# Side-chain changes in a minibinder against SdhE

The target was the FAD assembly factor SdhE from Laribacter hongkongensis.

Target sequence: MPHHHELHRCLSEGPESGQGDRQHQGHDGHPGDLMMDSRYDRAARQRIRWHSRRGLLEMDLVLTRFLDRHFDTLGDEEMDAYVRLLELIDTEFLEIVNGKRDVDDPALQPLVDMLRAV

Starting binder sequence: GEELRNEEYYELVRTFYTRFANFFKEILKENEDDDEELKEEFKETFRYQYDNFKAYADRYGLDKEVLRELEDIYLEL

Computed backbone of the complex, before any changes:
Amino acid sequence: MPHHHELHRCLSEGPESGQGDRQHQGHDGHPGDLMMDSRYDRAARQRIRWHSRRGLLEMDLVLTRFLDRHFDTLGDEEMDAYVRLLELIDTEFLEIVNGKRDVDDPALQPLVDMLRAV
Amino acid sequence: GEELRNEEYYELVRTFYTRFANFFKEILKENEDDDEELKEEFKETFRYQYDNFKAYADRYGLDKEVLRELEDIYLEL
Repeated sequence: MPHHHELHRCLSEGPESGQGDRQHQGHDGHPGDLMMDSRYDRAARQRIRWHSRRGLLEMDLVLTRFLDRHFDTLGDEEMDAYVRLLELIDTEFLEIVNGKRDVDDPALQPLVDMLRAV
Repeated sequence: GEELRNEEYYELVRTFYTRFANFFKEILKENEDDDEELKEEFKETFRYQYDNFKAYADRYGLDKEVLRELEDIYLEL
């Protein structure tokens, strides 16, 4: 099984690009002010949703439920934790979600708890 | 037997691959007017995941028809 995705570069670089007005619309309104209030703009959030599809059935079922329930309400710290978990290899990530392996960093534990509860 | 096991895996894998194909089409459509760089990232990841799906189907001896929708997308990229 492949152990590494180059996800850390993709996810960490997401907010760097796409801050320009790439939309066809040039109006003044800000949908939800996500670009002004969060480090995770629309493009970054779409990258994260896309990388939540791991190609492993059990993992993808858990992550789909997690995204449906929590994704739109995650704050930046919670999103940071989720991005770090997505950088794990699939077997390690699944073992953590199933409670067979613990995380070492207490900053990740609240998100791990959310993933285990879905 | 193995035929019963393959039929179970076939249905599970078919459902999963169809959902993945539909999600990819939806996310490309949602970003149709957006940055070409973002769309290229999605396509690049799709190609990687397709290789994994193909290896999985080969490993478990599944009928290649399970990959049809994914392969159609892959060839268009």

All structures and effects on binding described here were predicted computationally, not measured.

## Round 1: D34T

Binder Asp34, in the loop between helices 1 and 2, was changed to a neutral threonine. It had no assignable contacts, because the starting design could not be placed reliably on the target. The change was computed to be about neutral, and the starting design remained the running best. Removing this charge left the placement uncertain.

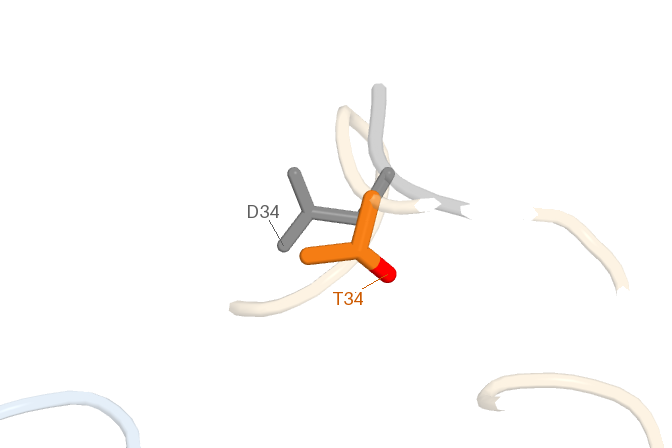
D34T with the old binder overlaid on the new pose and no target residue near enough to draw; close-ups show old side chains in gray, new ones in orange and target residues in blue. These views use one predicted model apiece and draw its polar contacts as dashes; only those that persist from model to model count as bonds in the text.

## Round 2: I27R

Arginine replaced Ile27 in binder helix 1, a hydrophobic residue with no established target partner. The modelled interaction got weaker, and the change was dropped. No dependable contacts emerged, although a long, charged side chain may have suited a nonpolar site poorly.

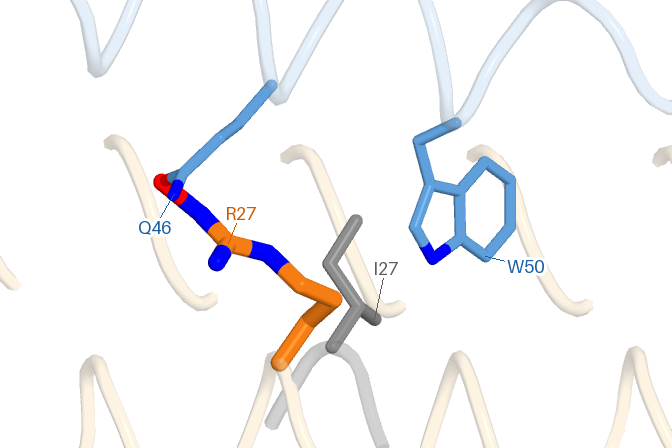
I27R with target Gln46 and Trp50.

## Round 3: D33W

Asp33 in the binder loop, whose contacts were also unknown, became a bulky tryptophan. This was expected to reduce affinity and was not kept. The added aromatic surface produced no credible binding mode, so the loss could not be traced to a contact.

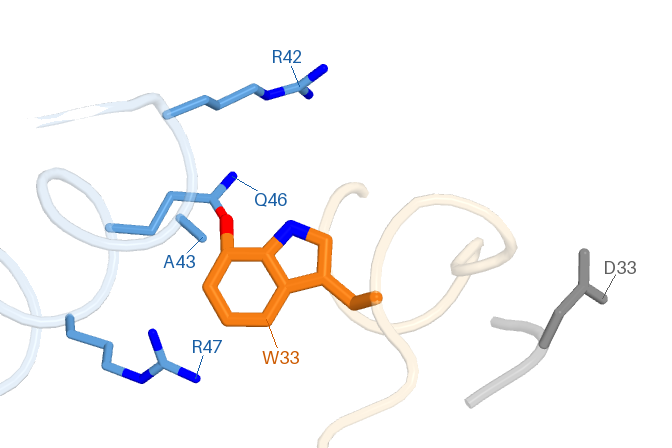
D33W with target Arg42, Ala43, Gln46 and Arg47, the old binder overlaid on the new pose.

## Round 4: E37A

In binder helix 2, Glu37 had no defined partner and was trimmed to alanine. Predicted binding was essentially unchanged, and the running best stood. The complex stayed unresolved, with no sign that this carboxylate mattered.

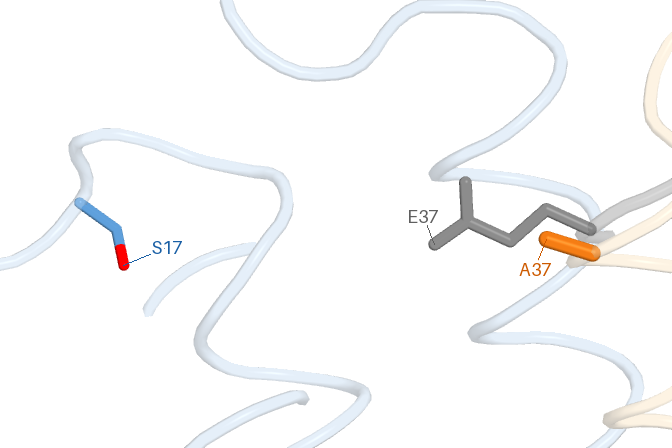
E37A with target Ser17.

## Round 5: E30M

Methionine took the place of Glu30 in binder helix 1, which had no known contacts. The exchange was computed to be unfavorable and was discarded. It removed a charged group able to accept hydrogen bonds, but the model was too uncertain to show whether that was the cause.

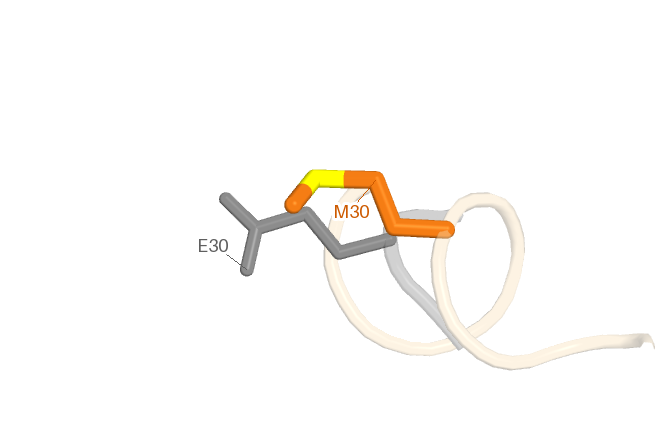
E30M with the old binder overlaid on the new pose and no target residue within drawing range.

## Round 6: Y48L

Tyr48 in binder helix 2, not yet tied to any target residue, was changed to leucine. The modelled interaction held about level, and the change was not adopted. With the binder still lacking a settled position, this said little about the value of the ring or its hydroxyl.

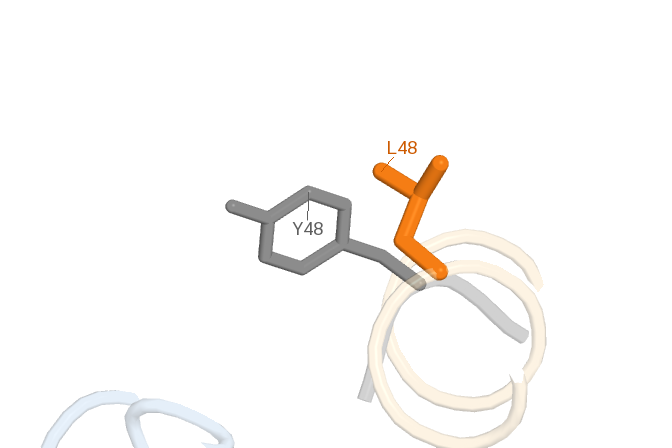
Y48L with the old binder overlaid on the new pose and no target residue close enough to show.

## Round 7: F46V

Phe46 in binder helix 2, whose partners were undetermined, became the smaller, branched valine. Affinity was expected to fall, so the phenylalanine stayed. The new contacts were no clearer, but lost nonpolar surface was a plausible cause.

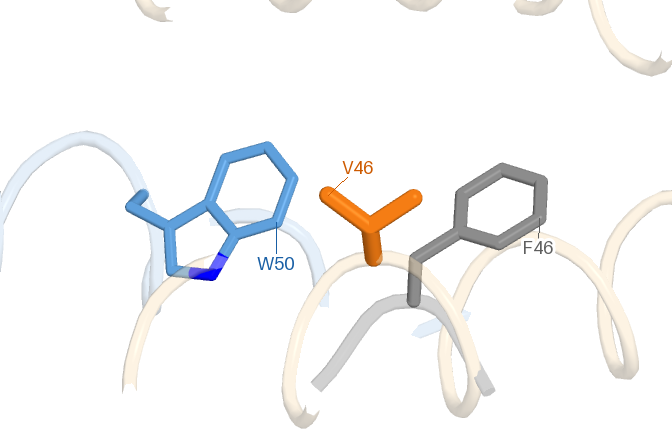
F46V with target Trp50.

## Round 8: F42Y

A hydroxyl was added to Phe42 in binder helix 2, a ring with no established target contacts. The computed effect was negligible, leaving the running best in place. The tyrosine formed no hydrogen bond that could be assigned with confidence.

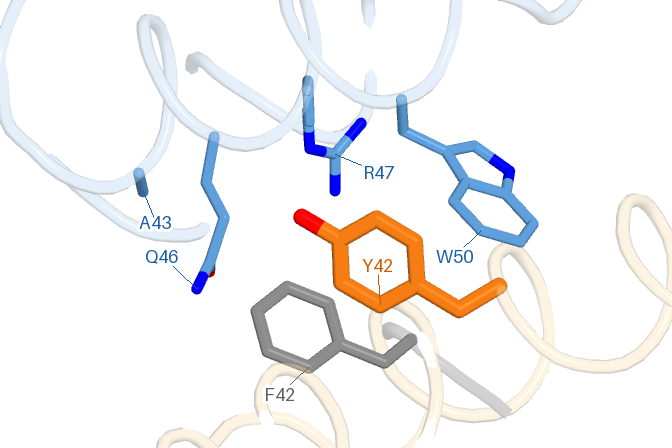
F42Y with target Ala43, Gln46, Arg47 and Trp50.

## Round 9: F42M

The same Phe42, still without defined partners, was changed to a flexible methionine. This made little difference to the modelled interaction and was not retained. The binding mode remained unclear, and the two variants together suggested that this position tolerated more than one large, mostly nonpolar side chain.

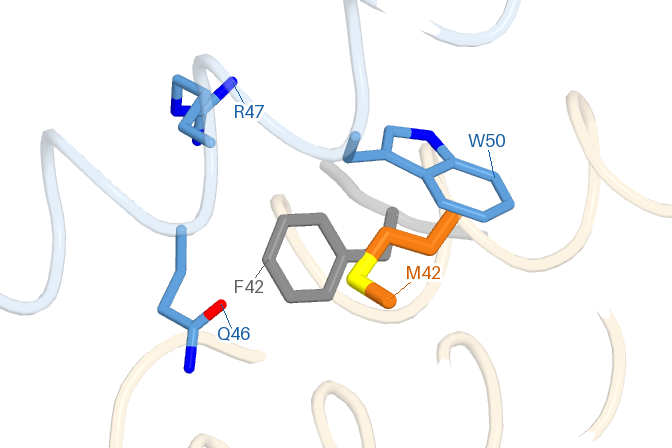
F42M with target Gln46, Arg47 and Trp50.

## Round 10: E41P

Proline replaced Glu41 in binder helix 2, where no contacts had been established. The change was computed to be unfavorable and was set aside. No reliable complex was available to explain it, but proline lacks a backbone NH and may have distorted the helix.

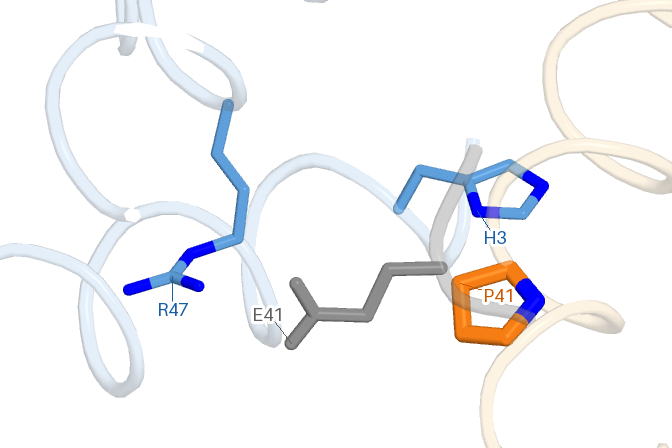
E41P with target His3 and Arg47.

## Round 11: F24L

Binder Phe24, a helix 1 residue with no assignable partner, became leucine. The modelled interaction weakened, and the running best was kept. The binder's position was still in doubt, although the loss hinted that a smaller aliphatic group could not stand in for the ring.

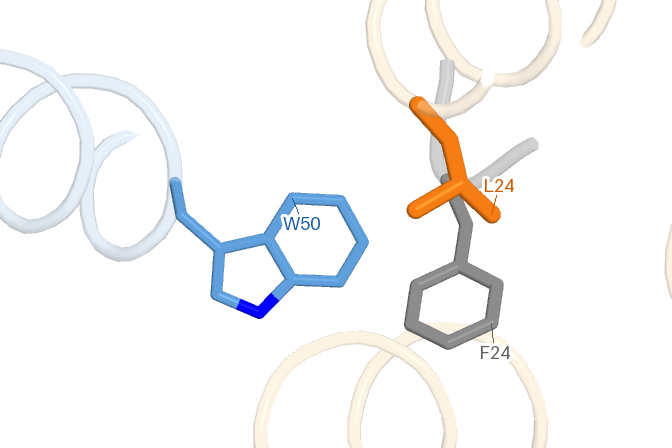
F24L with target Trp50.

## Round 12: F46M

Methionine was substituted for binder Phe46 in helix 2, whose contacts remained unknown. This was expected to reduce affinity and was not carried forward. No trustworthy contacts appeared. Since both valine and methionine fared worse, the size and flat shape of the ring probably mattered more than hydrophobicity alone.

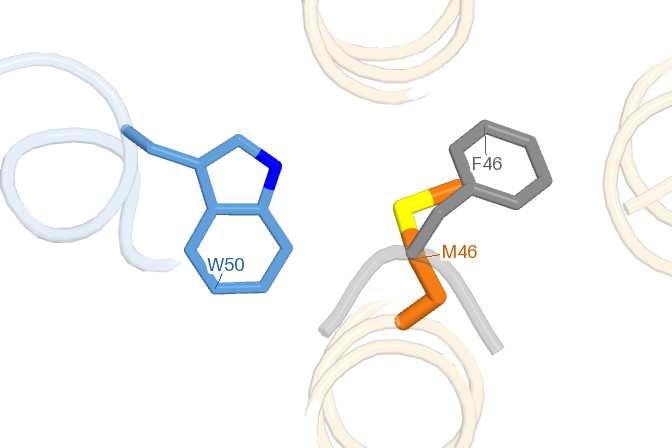
F46M with target Trp50.

## Round 13: F24G

Glycine removed the entire side chain of binder Phe24 in helix 1, still unassigned to any target residue. The computed effect was unfavorable, and the change was dropped. Placement stayed uncertain. As with leucine, loss of the ring was the likely cause, and glycine may also have loosened the helix.

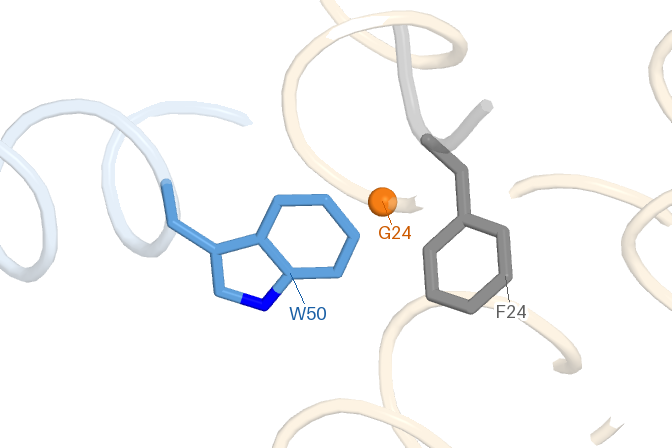
F24G with target Trp50.

## Round 14: L38D

Leu38 in binder helix 2, which had no defined contacts, became a negatively charged aspartate. Expected affinity stayed about the same, so the starting design remained the running best. The model offered no firm contacts to explain why so different a side chain was tolerated.

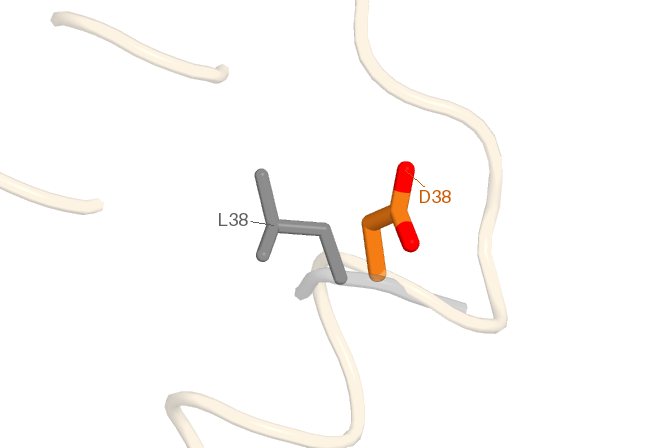
L38D with the old binder overlaid on the new pose and no target residue near enough to draw.

## Round 15: F16N

Phe16 in binder helix 1, which had no established partner, was changed to a small, polar asparagine. The modelled interaction got stronger, and this design became the running best.

The binder now had a defined position on the target. Asn16 hydrogen-bonded to target Arg53 through both its backbone and its side chain, and rested against target Leu57. Its amide probably suited this partly charged site because it could form directional hydrogen bonds that a phenyl ring could not. The smaller side chain may also have allowed a closer approach.

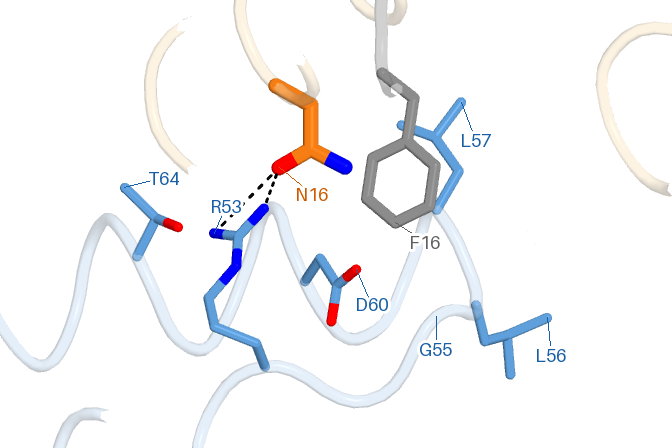
F16N with target Arg53, Gly55, Leu56, Leu57, Asp60 and Thr64.

## Round 16: Q49N

On the design carrying F16N, Gln49 in binder helix 2 was shortened by one methylene group to asparagine. The glutamine had hydrogen-bonded to the backbone of target Arg53 and lain against target Arg54. The change was expected to enhance affinity greatly and was kept.

Asn49 hydrogen-bonded to the backbone of target Arg53, Arg54 and Gly55, and fitted closely against that whole stretch of loop. Other contacts appeared too: binder Glu41 met target His51, binder Tyr48 hydrogen-bonded to target Asp90, and binder Asn52 hydrogen-bonded to the backbone of target Arg54. Because the amide group was conserved, the gain probably came from geometry. The shorter side chain appeared to match the loop's backbone better and may have let the rest of helix 2 settle onto the target.

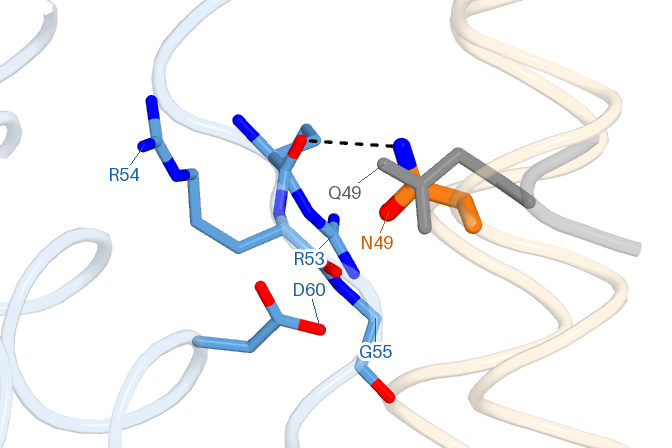
Q49N with target Arg53, Arg54, Gly55 and Asp60.

## The resulting design

The best design overall carried F16N + Q49N. Its modelled interaction was far stronger than that of the starting design, and its interface was predicted with confidence.

Final binder sequence: GEELRNEEYYELVRTNYTRFANFFKEILKENEDDDEELKEEFKETFRYNYDNFKAYADRYGLDKEVLRELEDIYLEL

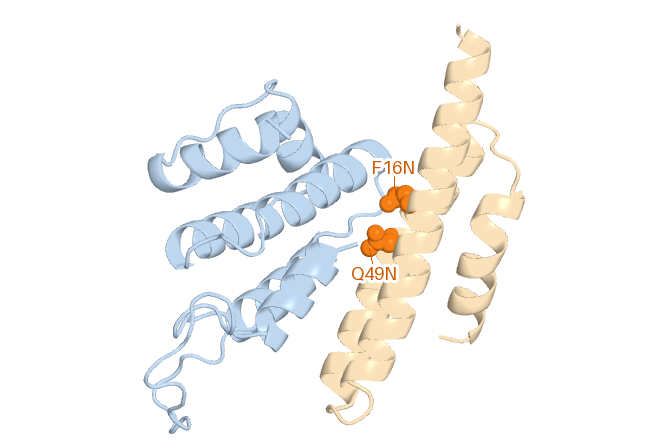
The whole final complex, with the target in pale blue, the binder in pale orange and the side chains that differ from the start as orange spheres.

## What the predictions favor against SdhE

The predictions favored short, neutral amides facing the target's Arg53 to Gly55 loop. Binder Asn49, supported by Asn52, hydrogen-bonded to the loop backbone, while binder Asn16 bonded to target Arg53 and, in the final complex, Asp60. Phenylalanine at position 16 and the longer glutamine at 49 were less favorable. Q49N was tried only in the presence of F16N, so its benefit alone was unknown.

Target Trp50 called for nonpolar, largely aromatic partners. In the final complex it was surrounded by binder Phe20, Phe23, Phe24, Ile27, Phe42, Thr45 and Phe46. This fitted the earlier predicted losses on replacing Phe24, Phe46 or Ile27, whereas position 42 tolerated tyrosine and methionine. Binder Val13 and Tyr56 covered a second nonpolar spot at target Leu57.

Polar contacts lined the edges. Binder Arg19 formed a salt bridge with target Asp68, binder Glu30 and Asn31 hydrogen-bonded to target Gln46, and binder Tyr48 to target Asp90. Of these binder positions, only 30 and 48 were varied, and leucine at 48 made little difference before that bond appeared.

The predictions argued against smaller, non-aromatic residues at binder positions 24 and 46, arginine at 27, methionine at 30, tryptophan at 33 and proline at 41. These preferences were the more tentative ones, since all came from designs whose placement on the target was uncertain.